User: Here is a nanobody design and its target, the cation efflux protein cytoplasmic domain-containing protein from Bacillota, possibly just one domain of it.

Target: MDPIITDDEEVNRLKKMTEEIVTNIDQRFTIHDFRIVKGETHTNLIFDVVVPAELDVPATKLIHRIEKAIKAEDPNYYPVITVDKNYVSTCINETI

Starting nanobody: QVQLVESGGGLVQPGGSLRLSCAASGFTFDESIMAWFRQAPGKEREGVSWLDVFLGLTTYVDSVKDRFTISRHNANNTVYLQMNMLKPEDTAIYYCAANVNGRNPFNERFYNYWGQGTQVTVSS

Predicted starting complex, target first:
Amino acid sequence: MDPIITDDEEVNRLKKMTEEIVTNIDQRFTIHDFRIVKGETHTNLIFDVVVPAELDVPATKLIHRIEKAIKAEDPNYYPVITVDKNYVSTCINETI
Amino acid sequence: QVQLVESGGGLVQPGGSLRLSCAASGFTFDESIMAWFRQAPGKEREGVSWLDVFLGLTTYVDSVKDRFTISRHNANNTVYLQMNMLKPEDTAIYYCAANVNGRNPFNERFYNYWGQGTQVTVSS
Repeated sequence: MDPIITDDEEVNRLKKMTEEIVTNIDQRFTIHDFRIVKGETHTNLIFDVVVPAELDVPATKLIHRIEKAIKAEDPNYYPVITVDKNYVSTCINETI
Repeated sequence: QVQLVESGGGLVQPGGSLRLSCAASGFTFDESIMAWFRQAPGKEREGVSWLDVFLGLTTYVDSVKDRFTISRHNANNTVYLQMNMLKPEDTAIYYCAANVNGRNPFNERFYNYWGQGTQVTVSS
């Protein structure tokens, strides 16, 4: 079988790679809104990292750790990371 | 030269407490992940608790969660494992280990340096 690598397959591969990097730091972290922007020599990996609000994790240190890990995979990957806090409450009661 | 020196092991009755210490030197402690592993007689070594020193994050295996606490000294490169409500199955040699690159913390292969171990025995 001679697979053809599509843009969708590359995005999924890079998303999985990024998810592994983030969860290897802490299994409570997740990513969302993952997308890529490809240039001729560089690929931007754009995503949010969601961190439980009760953890006192400095966003700049977390971004730095993830950037180093992604660059270690391929120096042509340029991560663009936003760190979001997540609340544990998921219920919204609308009365009226 | 890297050194990890454990202390604080001993004999304790079930339900008792011990605090293990690991004095670390010779590497960039503030960028590392420090961990405690244990090996019971006739069993494979297993991870117990992890401290990501850079991020300030702690992780525990389920069997010790809420009983053990990993922490660090605020003024030197010492890591502690406070062990409460000890059970006979906690009997093992406890090892301090350092992952100096701060990646893949749950994979034992990424721990560059290991202490000599300290014995913890929980029995009547």

With each chain numbered sequentially, not by an antibody scheme, how does the nanobody sit?

Advisor: It meets a largely helical face. In CDR2, D52 forms a salt bridge with target R65, F54 rests on target K61, H64 and R65, L55 on target K61 and L62, and L57 on target F29 and V57. In CDR3, G102 has a backbone hydrogen bond with target R65, R103 pairs with target E73, and P105 lies against target N24. All structures and binding changes here are computed, not measured in a lab.

User: What happens with the nanobody swaps F54A and L55P?

Advisor: The design ranks far worse, and the start stays the running best. No reliable pose emerges. Alanine removes the ring covering target K61, H64 and R65, and proline may distort CDR2.

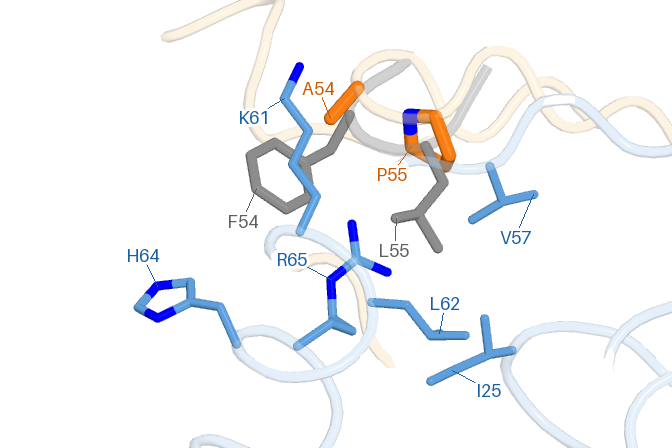
F54A and L55P laid onto the earlier pose near target K61, L62, H64 and R65, with old side chains gray, new ones orange and target residues blue. These views use one predicted model apiece and draw its polar contacts as dashes; a bond that most other predictions lack is treated as absent in the text.

User: And L57M with P105S?

Advisor: This is far superior by the score and becomes the running best. M57 keeps target V57 and trades target F29 for I25 and D26, perhaps helped by its flexibility. S105 gives up the contact with target N24. Elsewhere, nanobody E31 gains a hydrogen bond to target H64, W50 meets target I25, and F54 adds a backbone hydrogen bond with target K61. Neither swap can be credited alone.

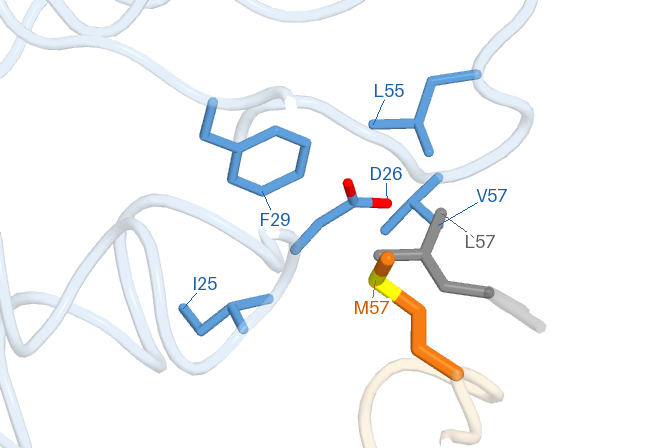
L57M with target I25, D26, F29, L55 and V57.

User: On that background, what about S32T and N104T?

Advisor: They are expected to reduce affinity greatly. In CDR1, S32 only grazes target R65, and T32 has no lasting contact. In CDR3, N104 hydrogen-bonds with target N24 and rests on I25, while T104 bonds to the backbone of both. Nanobody E31 and F54 lose backbone hydrogen bonds with target R65 and K61, which may outweigh that.

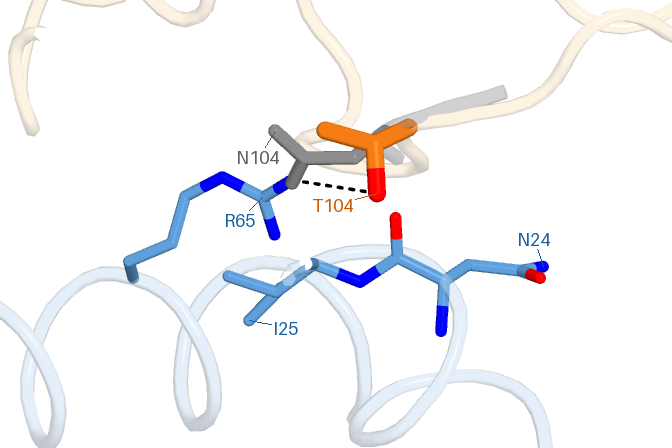
N104T with target N24, I25 and R65.

User: How do S32Q and L55Q fare?

Advisor: Far worse by the score, with no dependable pose. Nanobody L55 sits against target K61, L62 and R65, where a polar amide probably matches leucine and the hydrocarbon stems of lysine and arginine poorly. The larger Q32 could also contribute.

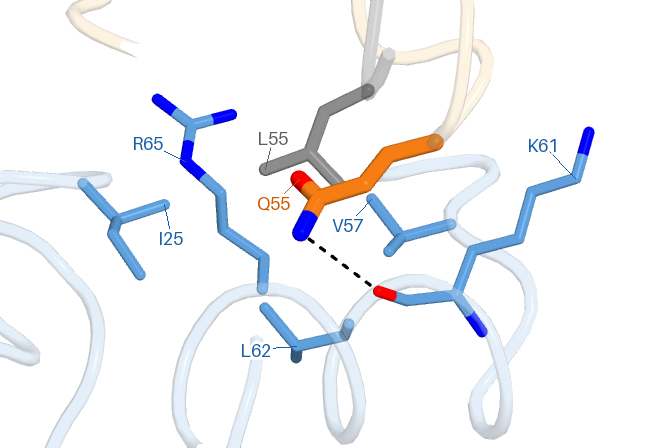
L55Q with target I25, V57, K61, L62 and R65.

User: What of L55M with M57T?

Advisor: The pair ranks worse. M55 moves from target K61, L62 and R65 to I25 and V57, while T57, perhaps too short, loses methionine's contacts. New contacts, including nanobody F54 on target V57 and L62, apparently fail to compensate.

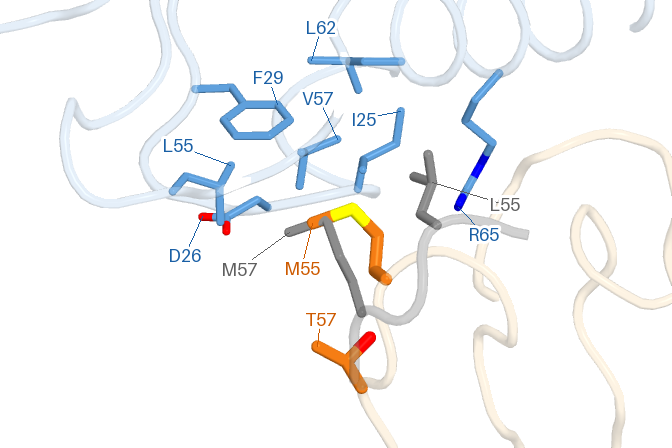
L55M and M57T with target I25, D26, F29, L55, V57, L62 and R65.

User: Suppose the swaps are D52E and V100T?

Advisor: Predicted affinity falls sharply, and the placement becomes uncertain. Glutamate keeps the charge of D52 but may be too long for the salt bridge with target R65. Nanobody V100 only brushes target K68, though its swap cannot be excluded as a cause.

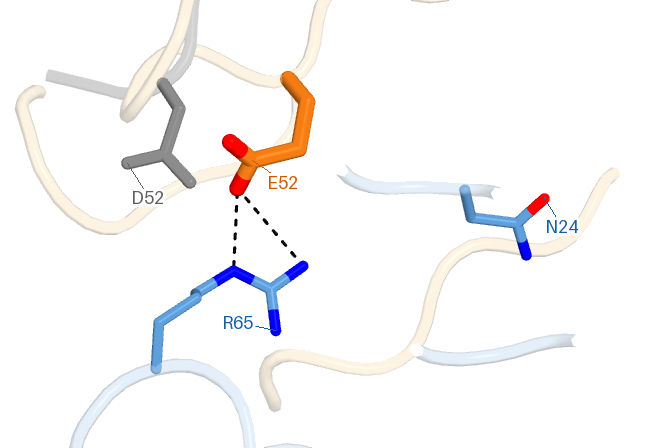
D52E with target N24 and R65.

User: And E31S with N104D?

Advisor: That design is far inferior by the score and has no trustworthy pose. Serine may not reach target H64 as E31 does, and aspartate puts a charge where neutral N104 meets target N24 and I25.

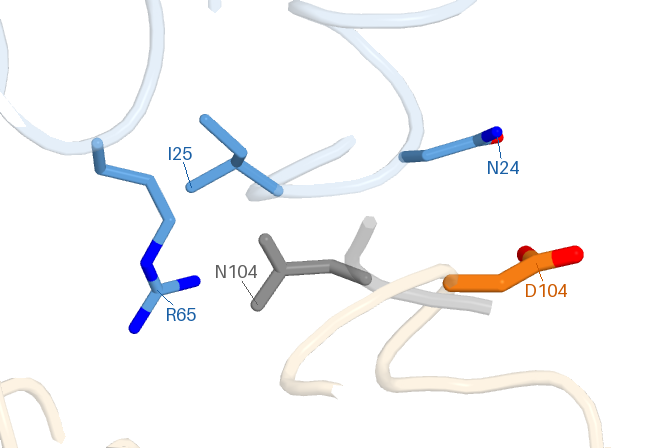
N104D with target N24, I25 and R65.

User: What do G102S and N104K do?

Advisor: They rank far worse. S102 presses on target R65 and K68, which glycine only skims, while K104 loses the hydrogen bond with target N24 and the contact with I25. Nanobody E31 also loses its bond to target H64, suggesting a disturbance beyond CDR3.

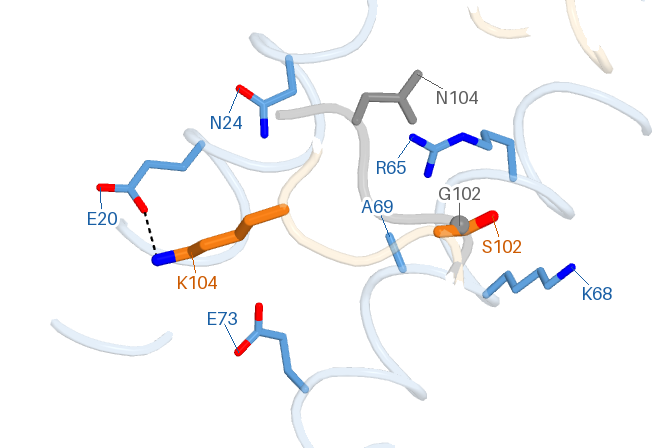
G102S and N104K, the old binder laid onto the new pose, with target E20, N24, R65, K68, A69 and E73.

User: How about S32E and D52K?

Advisor: A large drop in affinity is expected, and no convincing pose forms. Lysine replaces the acidic partner of target R65 with a like charge, so repulsion is plausible. Any help from the new acid at nanobody position 32 is insufficient.

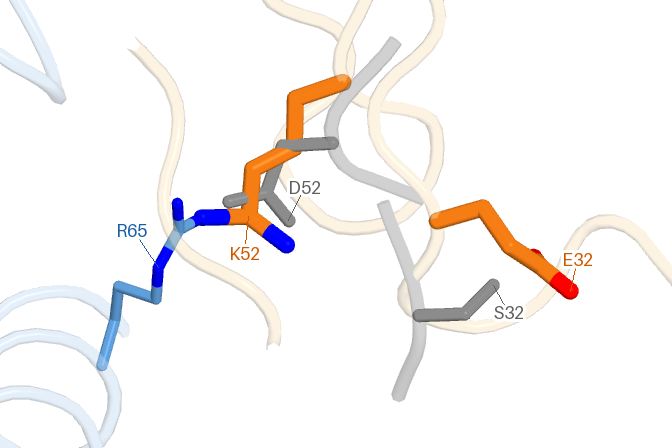
S32E and D52K with target R65.

User: What comes of E31P with F54N?

Advisor: It ranks far worse, with the binding position unresolved. Proline cannot make the bond from E31 to target H64, and asparagine offers little nonpolar surface to target K61, H64 and R65.

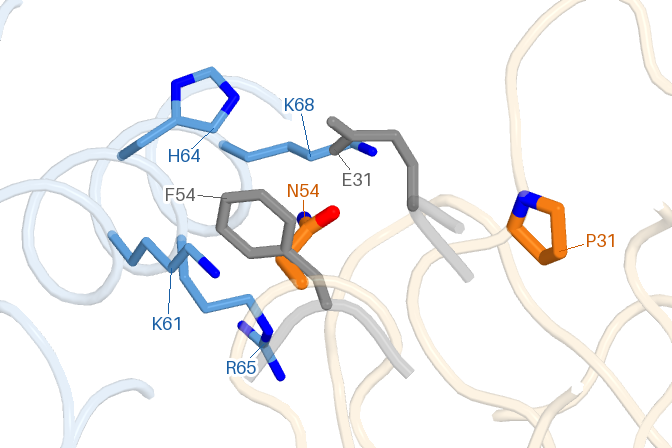
E31P and F54N with target K61, H64, R65 and K68.

User: And I33W with F54Q?

Advisor: The score puts this far below the running best, again without a reliable pose. Glutamine is another polar replacement for the ring, and tryptophan may crowd CDR1 where I33 just reaches target R65.

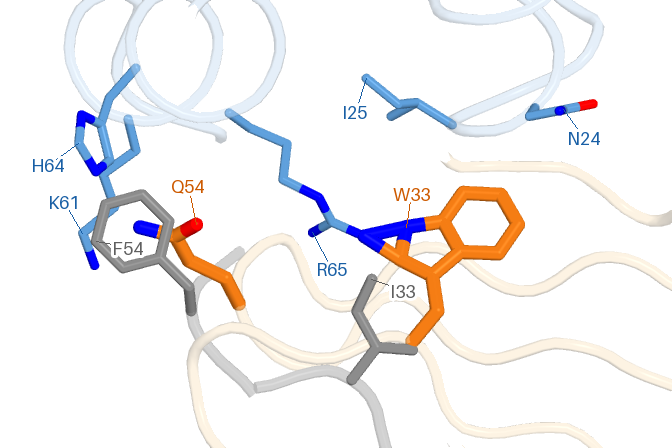
I33W and F54Q with target N24, I25, K61, H64 and R65.

User: What about G102N and R103D?

Advisor: These are expected to reduce affinity substantially. Nanobody R103 lies on target I21 and A69 and pairs with E73; aspartate loses all of that, and E73 may repel it. N102 leans on target R65, and the pose shifts, bringing nanobody F106 onto target N24 and I25 but breaking the hydrogen bonds of nanobody E31.

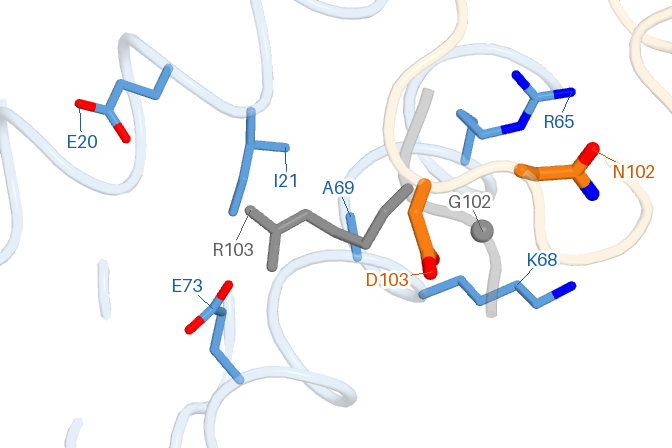
G102N and R103D with target E20, I21, R65, K68, A69 and E73.

User: How does F54D with G102L compare?

Advisor: It is far inferior by the score. D54 gains a salt bridge with target R65, and L102 contacts that arginine too, with a backbone hydrogen bond. But the ring's packing is gone, as are the hydrogen bonds of nanobody E31. An extra charge pair seems a poor substitute.

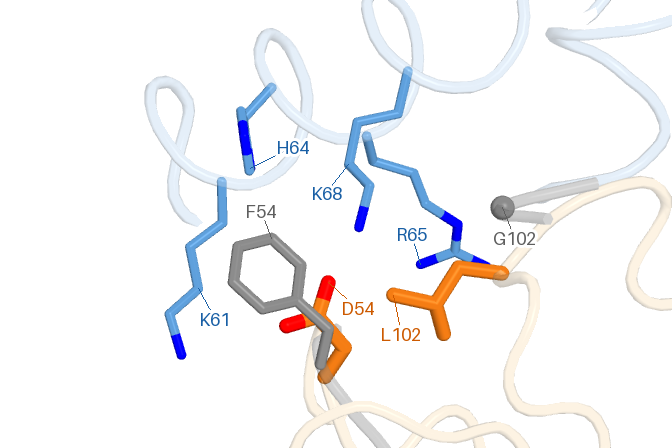
F54D and G102L with target K61, H64, R65 and K68.

User: And L55W with N101T?

Advisor: This ranks worse. W55 keeps leucine's partners and extends to target I25, V57 and P58, while T101, like asparagine, stays marginal near target K68 and A72. Nanobody E31 loses its hydrogen bonds and W50 leaves target I25, so the added bulk may displace other contacts.

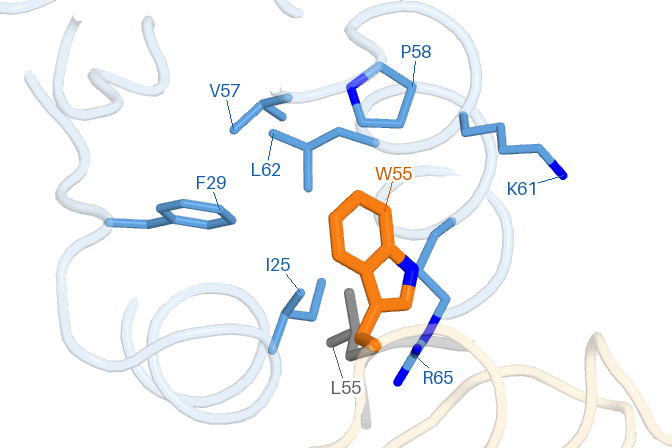
L55W, the old binder laid onto the new pose, with target I25, F29, V57, P58, K61, L62 and R65.

User: What happens with F54Y and N104W?

Advisor: Modelled affinity is much lower. Y54 still covers target K61, H64 and R65, though without the backbone bond with K61, and W104 retains contact with target N24 and I25. Such small contact changes do not explain the drop.

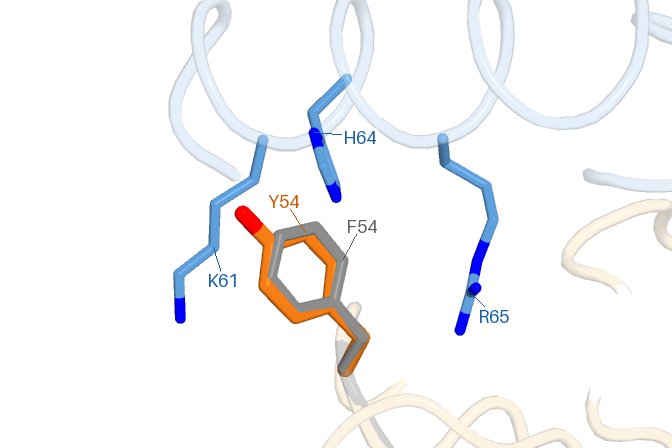
F54Y with target K61, H64 and R65.

User: And F54I with S105P?

Advisor: This design ranks better and becomes the running best. I54 covers target K61, H64 and R65 without the backbone bond, so a ring appears unnecessary. P105 regains target N24 and may stiffen CDR3. Nanobody E31, L55 and N101 gain packing against target H64, V57 and A72, respectively, although some contacts go, including nanobody W50 with target I25. The swaps' separate effects are unknown.

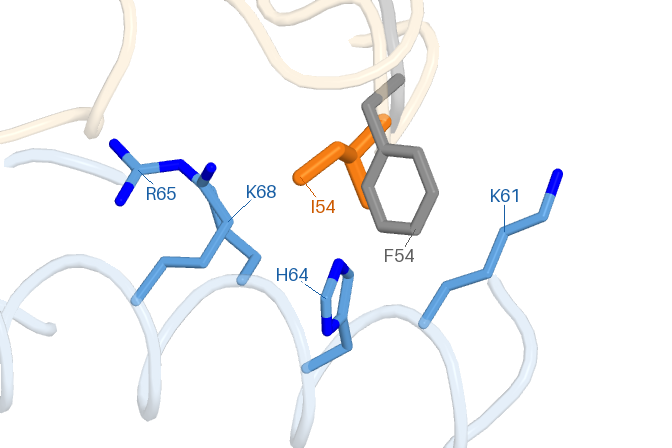
F54I with target K61, H64, R65 and K68.

User: Which design is best overall?

Advisor: That one. With P105 restored, it differs from the start only by F54I and L57M, ranks far better, and has a confidently predicted interface.

Final nanobody: QVQLVESGGGLVQPGGSLRLSCAASGFTFDESIMAWFRQAPGKEREGVSWLDVILGMTTYVDSVKDRFTISRHNANNTVYLQMNMLKPEDTAIYYCAANVNGRNPFNERFYNYWGQGTQVTVSS

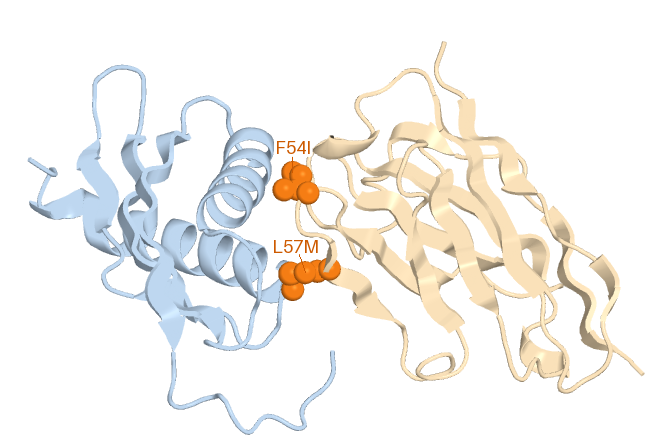
The whole final complex, target pale blue and nanobody pale orange, with side chains that differ from the start as orange spheres.

User: What does this target want from a binder?

Advisor: The predictions favor a nonpolar CDR2 patch flanked by charge pairs. In the best design, I54 covers target K61, H64 and R65, L55 meets target V57, K61, L62 and R65, and M57 reaches target I25, D26 and L55. Nanobody D52 pairs with target R65, R103 with target E73, and E31 with target K68 while hydrogen-bonding to H64. In CDR3, V100 and G102 make backbone hydrogen bonds with target K68 and R65, and P105 and F106 lie on target N24.

The predictions disfavor small or polar residues at nanobody position 54, charge reversals at 52 and 103, and replacing E31, S32, L55, G102 or N104. Since every swap comes paired with another, these preferences for individual positions remain inferences.